# Mutating a nanobody against a bacterial isochorismatase

The starting design is a 119-residue nanobody whose three binding loops, the CDRs, rest on an acidic patch of a bacterial isochorismatase from the enterobactin siderophore pathway. The sequence shown may be just one domain of that protein.

Target: MSEIPGTKEELRALIAEKLEIDPGEIADDDDLIEWGLNSVTTMGLAGRWRRAGLDVDAKTLVRNVTVNGWWALLAAA

Starting design: QVQLQESGGGLVQAGGSLRLSCAASGTDISIIPMGWYRQAPGKQREWVAGIKVLGTTNYADFVKGRFTISRDNAKNTVFLQMNSLKPEDTAVYYCNRYSRSGSRITTPWGKGTQVTVSS

Backbone model:
Amino acid sequence: MSEIPGTKEELRALIAEKLEIDPGEIADDDDLIEWGLNSVTTMGLAGRWRRAGLDVDAKTLVRNVTVNGWWALLAAA
Amino acid sequence: QVQLQESGGGLVQAGGSLRLSCAASGTDISIIPMGWYRQAPGKQREWVAGIKVLGTTNYADFVKGRFTISRDNAKNTVFLQMNSLKPEDTAVYYCNRYSRSGSRITTPWGKGTQVTVSS
């Protein structure tokens, strides 16, 4: 499952890597836009996850821009 | 090439105020969470304050309401308003990306600006 995070902690680490910050800086309900997340990174991740077989839409990801919000979407798919 | 230039430091008596500036070039601070740090002689650099992309601010516990971080995106500049200064605030102050641990910072540090608080 290297392409799709299998835990919330793996998701946080992936997001932190893209933002170039320590995963410990990001609280579960922090607005990731505040940390510098942009639409290009979001669309790239959505596309990557869709190619790996996950039914995830980029528009849904941009409406739920928190670790908790993204994890709920990934866990439900 | 990213450059960070800190200014506004100086010698001030305890209880006084200073306003520090951090002018950035080669990067757009309007899309980057930014922070202030300080380093006293013989100590490790420590995070002081941070401001996120949409304006949310956070402060180290030792600040206790005395400092205010702000940003002027049009000038590509971050500020630190320092009030009620104490001798223990004496340090070189630096700006960089927001990271409380100081890890994962790849942007070159500036020279810093010296703040000296006399009793």

Residues are numbered sequentially along each chain, not by an antibody scheme. Every complex here is a predicted structure, and every effect on binding is computed from its interface rather than measured.

In CDR1, P33 lies against target W35. In CDR2, K52 touches target E34 and W35, while V53, L54 and T56 hydrogen-bond to E34. In CDR3, Y98 meets target W35, R97 bonds to the backbone of target L19, R100 and S101 engage target E25, and S103 and R104 reach target D22.

Each variant is made from the baseline, the best design so far, and compared with it. Mutations are always in the nanobody.

## L54Q and Y98M

L54 packs against target I33 and E34, and Y98 against target W35. What happens with glutamine and methionine in their places?

Prediction: The variant ranks far worse. No reliable binding pose emerges, so its contacts cannot be read. Losing a hydrophobic side chain, an aromatic ring or both could be responsible.

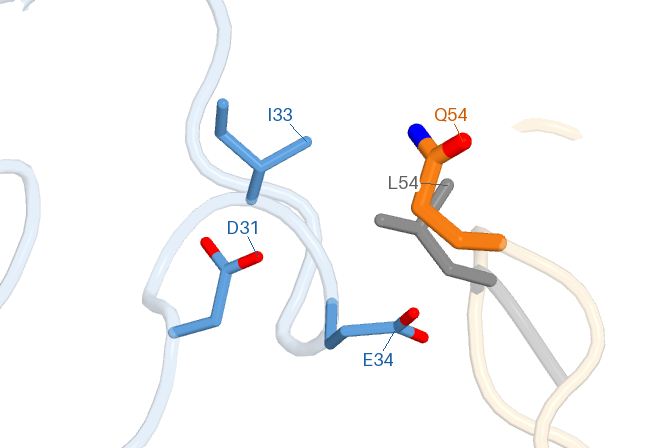
L54Q near target D31, I33 and E34, with the old side chain gray, the new one orange and target residues blue. These views use one predicted model apiece and draw its polar contacts as dashes; some don't hold up in repeat predictions, and the text doesn't count them.

## L54H

Besides touching target I33 and E34, L54 bonds to E34 through its backbone. How does histidine fare here?

Prediction: Far worse than the baseline. H54 adds a hydrogen bond to E34 but leaves I33. Despite some new packing elsewhere, the T56 bond to target E34 and the S103 bond to target D22 disappear. Leucine's nonpolar fit against I33 may be worth more than an extra polar contact.

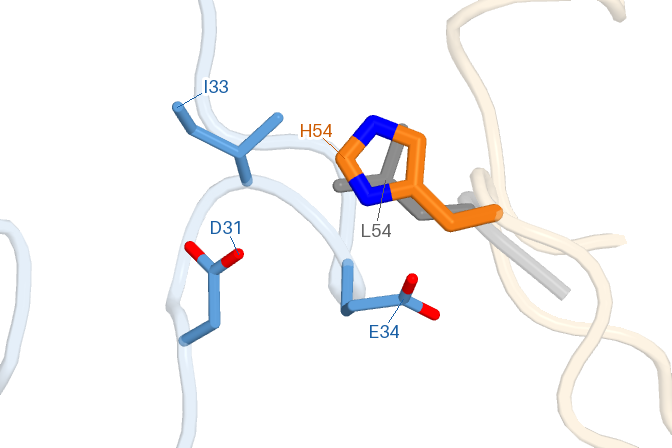
L54H beside target D31, I33 and E34.

## R104L

R104 in CDR3 lies against target I21 and D22. What does an uncharged leucine do?

Prediction: The ranking is essentially unchanged, and the baseline stays. L104 touches only D22. Arginine has no salt bridge here, so its charge probably contributes little.

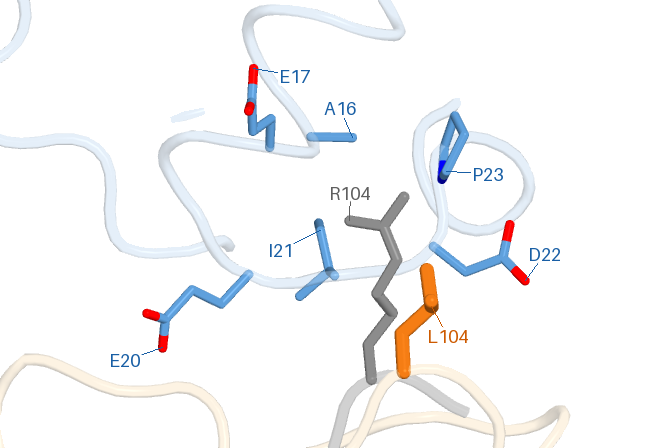
R104L with target E20, I21, D22 and P23.

## V53Q

V53 packs against target E34 and hydrogen-bonds to it, including backbone to backbone. What if it becomes glutamine?

Prediction: This ranks far worse. Q53 keeps the backbone pairing and reaches target G36, but the other bond to E34 goes, while the T56 backbone gains one. A compact, branched valine may set this loop against the target better than a long polar side chain.

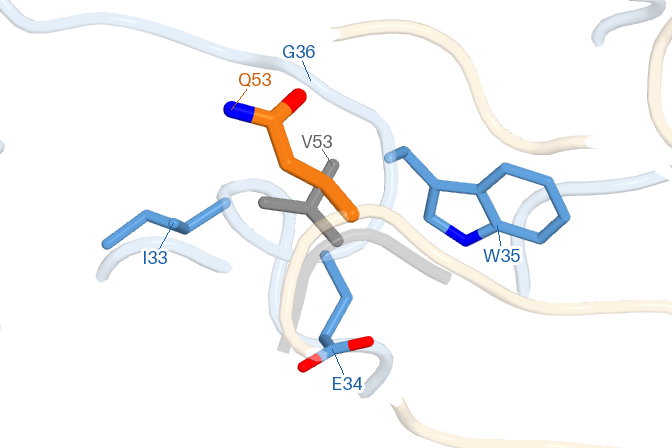
V53Q near target I33, E34, W35 and G36.

## P33Q and Y98S

The rings of P33 and Y98 both rest on target W35. How does the design respond to polar side chains at both positions?

Prediction: It ranks far worse, with no dependable pose. Tryptophan offers a broad face for rings to pack against, and that packing is probably lost, though the two mutations cannot be judged separately.

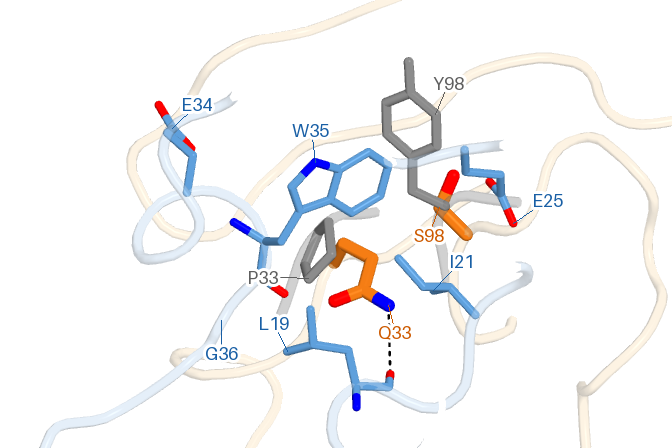
P33Q and Y98S around target E25, E34 and W35.

## L54K and R97I

L54 contacts target I33 and E34, and R97 bonds to the backbone of target L19. What follows when lysine and isoleucine replace them?

Prediction: The pair ranks worse. K54 keeps leucine's contacts and adds a salt bridge to target D31. However, I97 cannot make arginine's bond and only grazes target E20, and V53 loses a bond to E34 while gaining contact with I33. These losses may outweigh the bridge, but neither mutation is isolated.

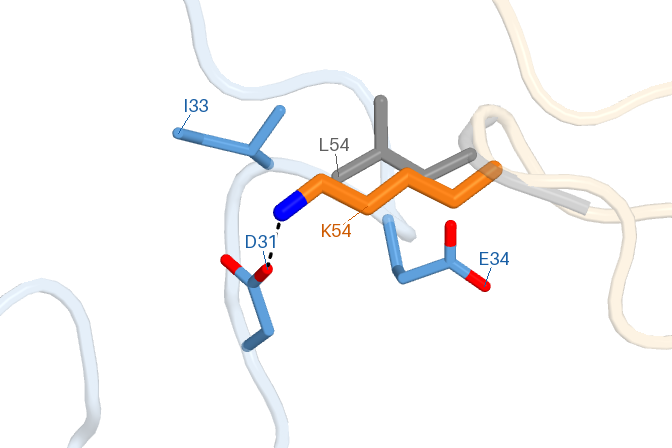
L54K beside target D31, I33 and E34.

## R100S

R100 forms a salt bridge with target E25 and also bonds to it through the backbone. What comes of a small, neutral serine?

Prediction: The variant ranks better, and R100S enters the baseline. S100 keeps the backbone bond and replaces the salt bridge with a hydrogen bond to E25. A short hydroxyl side chain may hold this glutamate with less loss of flexibility than a long arginine.

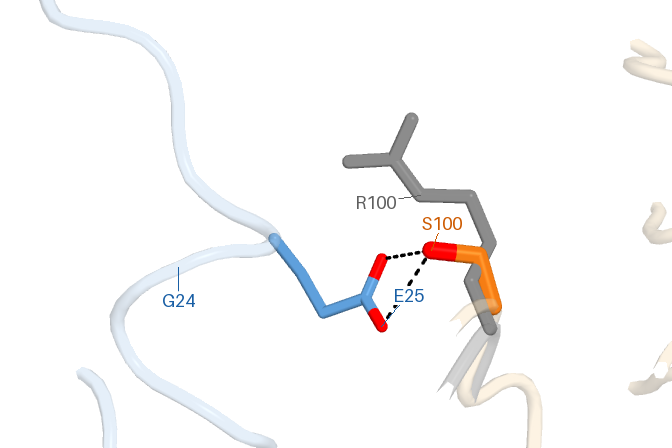
R100S next to target G24 and E25.

## T56P and S103T

T56 hydrogen-bonds to target E34, and S103 to target D22. How do proline and threonine compare?

Prediction: Together they rank worse. T103 still bonds to D22, but P56 merely packs against E34. K52 gains a salt bridge to E34, while V53 and L54 each lose a backbone bond to it. Proline, which donates no hydrogen bond and constrains the backbone, is the likelier cause, though this is not isolated.

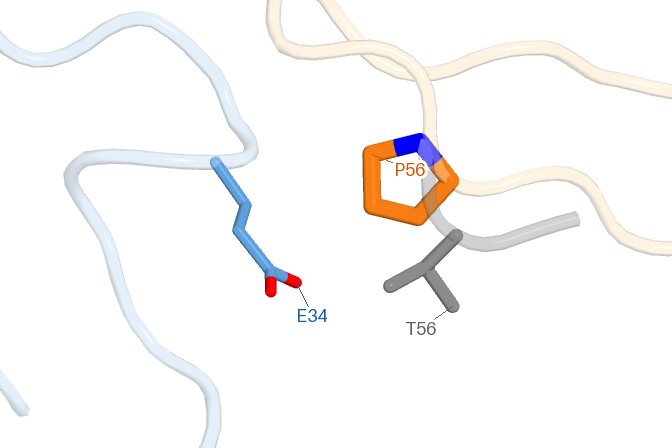
T56P beside target E34.

## S99K

S99 in CDR3 only brushes target E25. What does lysine do so near an acidic residue?

Prediction: The result ranks far worse. K99 skims target E20, I21 and E25 without forming a salt bridge, and S103 loses its bond to target D22. The larger side chain may disturb the loop's shape.

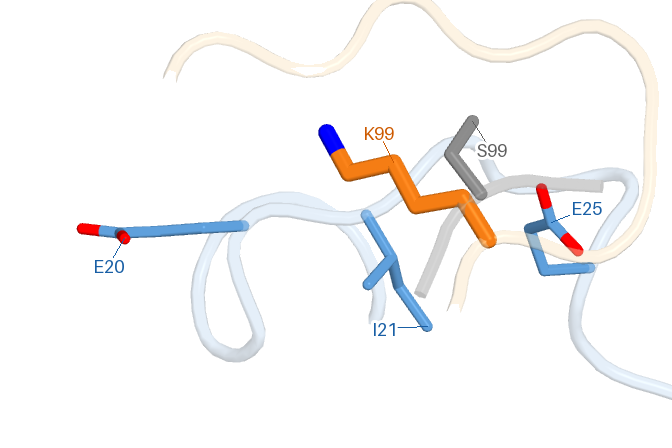
S99K with target E20, I21 and E25.

## I29V and R104Y

I29 in CDR1 has no stable target contact, and R104 in the current baseline touches target D22. What happens with valine and tyrosine?

Prediction: This variant ranks better, so both mutations are carried forward. Y104 spreads across target I21, D22 and P23, although S103 loses its bond to D22. V29 stays clear of the target. A flat ring covering isoleucine and proline is a plausible explanation, but an indirect effect of I29V cannot be excluded.

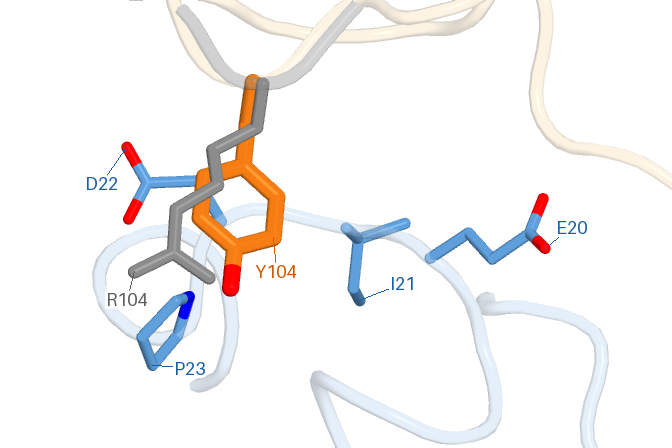
R104Y near target E20, I21, D22 and P23.

## T56R

The CDR2 residue T56 hydrogen-bonds to target E34. How does a positively charged arginine compare?

Prediction: Arginine ranks worse. R56 bonds to E34 only through its backbone and forms no salt bridge. Threonine's short hydroxyl side chain seems better placed for this glutamate.

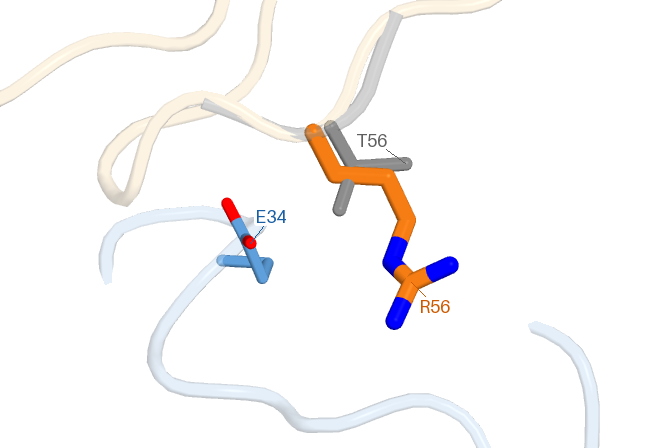
T56R next to target E34.

## I31T and Y98D

I31 in CDR1 grazes target G36, while Y98 now packs against target E25 as well as W35. What is the effect of threonine and aspartate?

Prediction: The design falls far below the baseline in rank. T31 still grazes G36, but D98 scarcely reaches W35. S99 gains a bond to E25, and S101 loses the one it has been making to target D22. Trading a ring for a negative charge near E25 is the likely problem, although I31T may contribute.

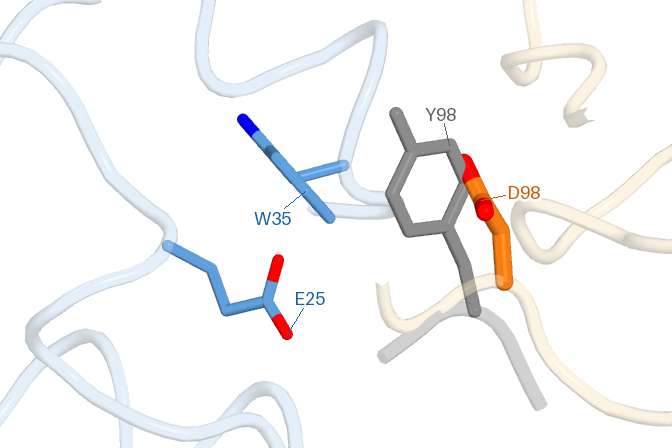
Y98D with target E25 and W35.

## S103L

In this baseline, S103 makes only slight contact with target D22. What does a hydrophobic leucine change?

Prediction: It ranks about level, and serine is kept. L103 is just as marginal against D22, and Y104 loses contact with target I21. That particular contact appears dispensable.

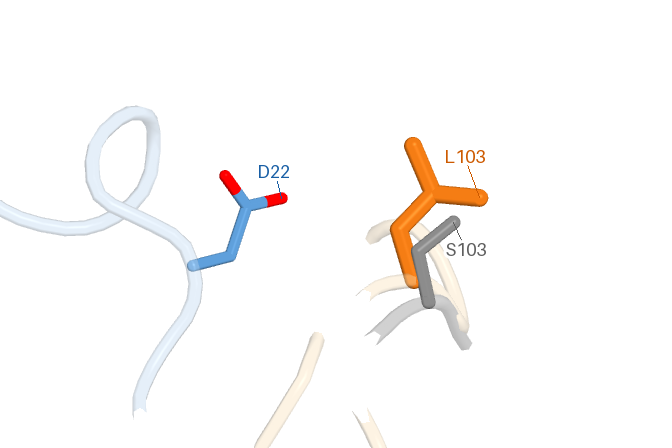
S103L beside target D22.

## S103H

What if S103, at the fringe of target D22, becomes histidine instead?

Prediction: The ranking hardly moves, so the baseline stands. H103 also just brushes D22. The position probably tolerates different side chains because it engages the target so lightly.

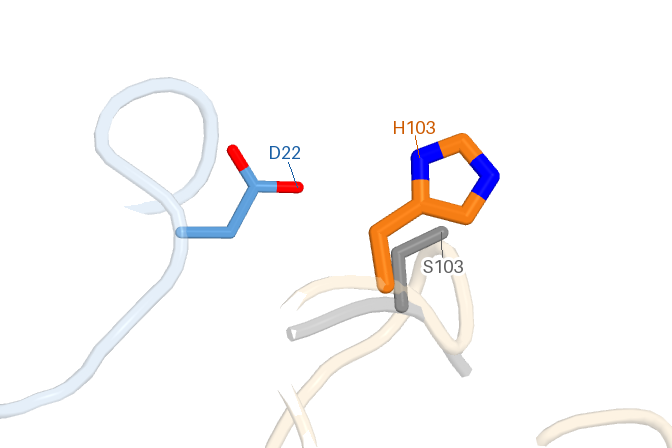
S103H beside target D22.

## P33L

P33 sits against target W35. How does leucine, also nonpolar, perform there?

Prediction: Leucine ranks far worse, and the nanobody finds no convincing pose. Hydrophobicity alone appears insufficient. Proline's compact ring, or the backbone shape it imposes, is probably what suits this spot.

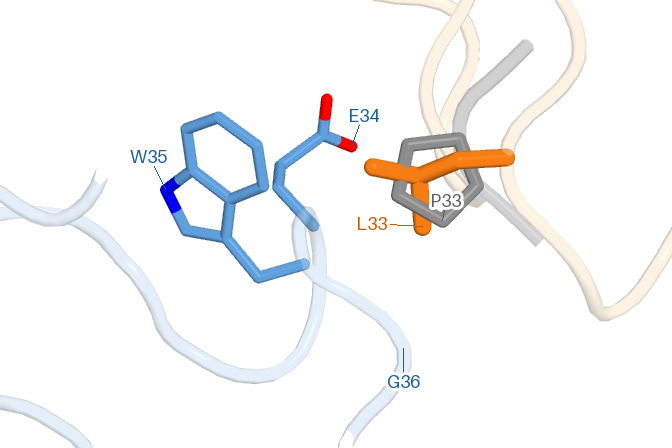
P33L near target E34, W35 and G36.

## Y98H

Y98 spans target E25 and W35. What happens with a different aromatic ring?

Prediction: The variant ranks far worse. H98 still packs against W35 but no longer against E25. Its smaller, more polar ring seems unable to fill tyrosine's space, consistent with the poor ranks of the earlier variants that replace Y98.

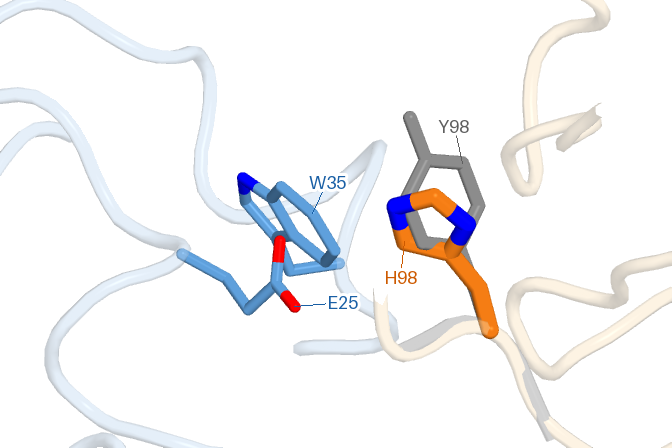
Y98H with target E25 and W35.

## N58L and S99H

N58 in CDR2 makes no lasting target contact, and S99 lightly touches target E25. How do leucine and histidine fare?

Prediction: Far worse in rank. L58 stays off the target, and H99 skims target E20, I21 and D22. Y98 gains a bond to E25, but S100 loses its bonds to E25 and Y104 leaves I21. As with S99K, bulk at position 99 may shift CDR3, though N58L is not tested alone.

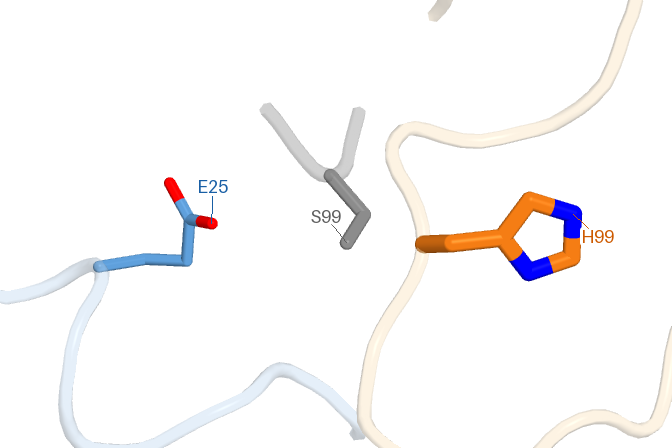
S99H near target E25.

## K52Y and T56R

K52 lies against target E34 and W35, and T56 bonds to E34. What results from tyrosine and arginine together?

Prediction: The combination ranks far worse and yields no trustworthy pose. T56R alone costs less, so K52Y probably adds to the damage, perhaps because a rigid ring fits poorly where lysine can bend.

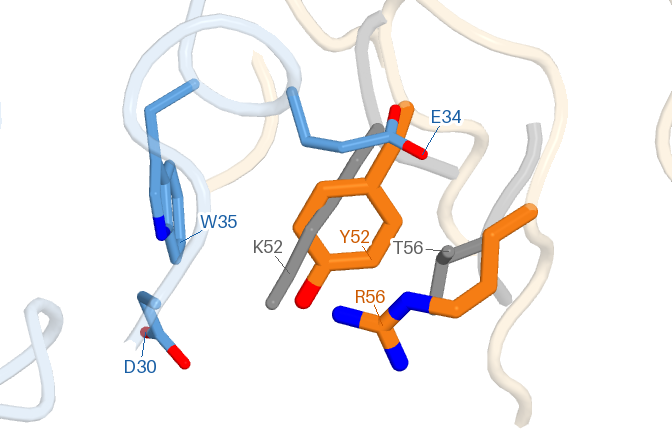
K52Y and T56R around target D30, E34 and W35.

## Y98D and S100R

Y98 packs against target E25 and W35, and S100 hydrogen-bonds to E25. What happens with aspartate at 98 and the original arginine at 100?

Prediction: This ranks far worse. D98 has little contact with W35, R100 touches E25 without recovering its salt bridge, and S101 loses its bond to target D22. Both mutations probably cost something, given the earlier results at these positions.

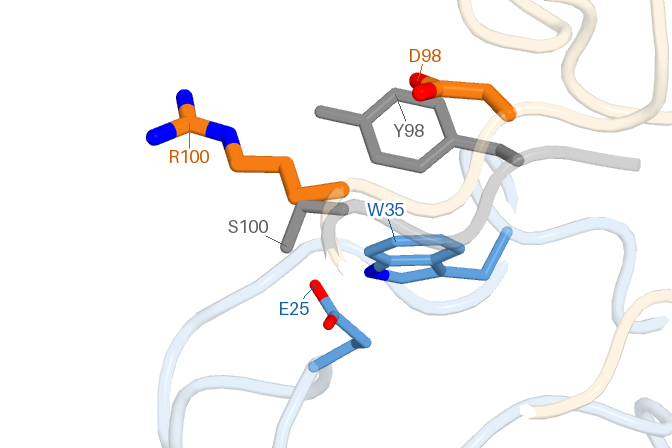
Y98D and S100R with target E25 and W35.

## The final design

The best design overall carries I29V, R100S and R104Y. It ranks better than the start, and its predicted interface is moderately confident.

Final design: QVQLQESGGGLVQAGGSLRLSCAASGTDVSIIPMGWYRQAPGKQREWVAGIKVLGTTNYADFVKGRFTISRDNAKNTVFLQMNSLKPEDTAVYYCNRYSSSGSYITTPWGKGTQVTVSS

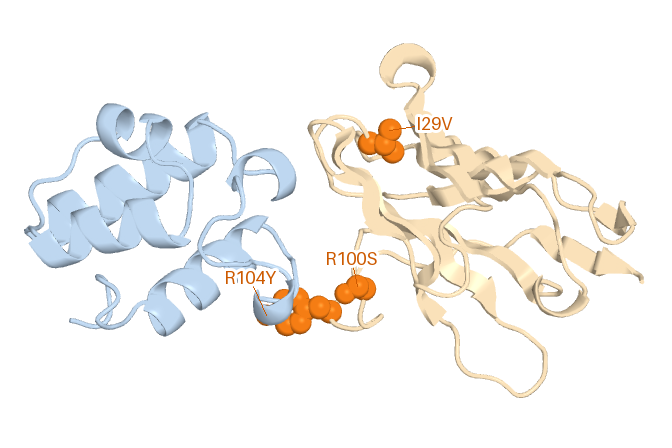
The final complex, with the target pale blue, the nanobody pale orange and the side chains that differ from the start as orange spheres.

## What this target wants

The predictions favor close packing around target W35, with a rigid proline at nanobody position 33 and a full-sized tyrosine at 98. At target I33 and E34, they favor keeping CDR2 intact: a flexible K52, nonpolar V53 and L54 with their backbone hydrogen bonds, and the hydroxyl of T56.

In CDR3, they favor small serines at 99 and 100, the latter bonding to target E25. The best model also has R97 bonded to the backbone of target L19 and S101 to target D22, though neither is tested alone. Tyrosine at 104 appears to suit target I21, D22 and P23, with the caveat that it arrives alongside I29V. Position 103 is tolerant.

The predictions argue against replacing the rings beside target W35, enlarging position 99, or adding positive charge simply because the target is acidic. On this surface, fit and well-placed hydrogen bonds seem to count for more than salt bridges.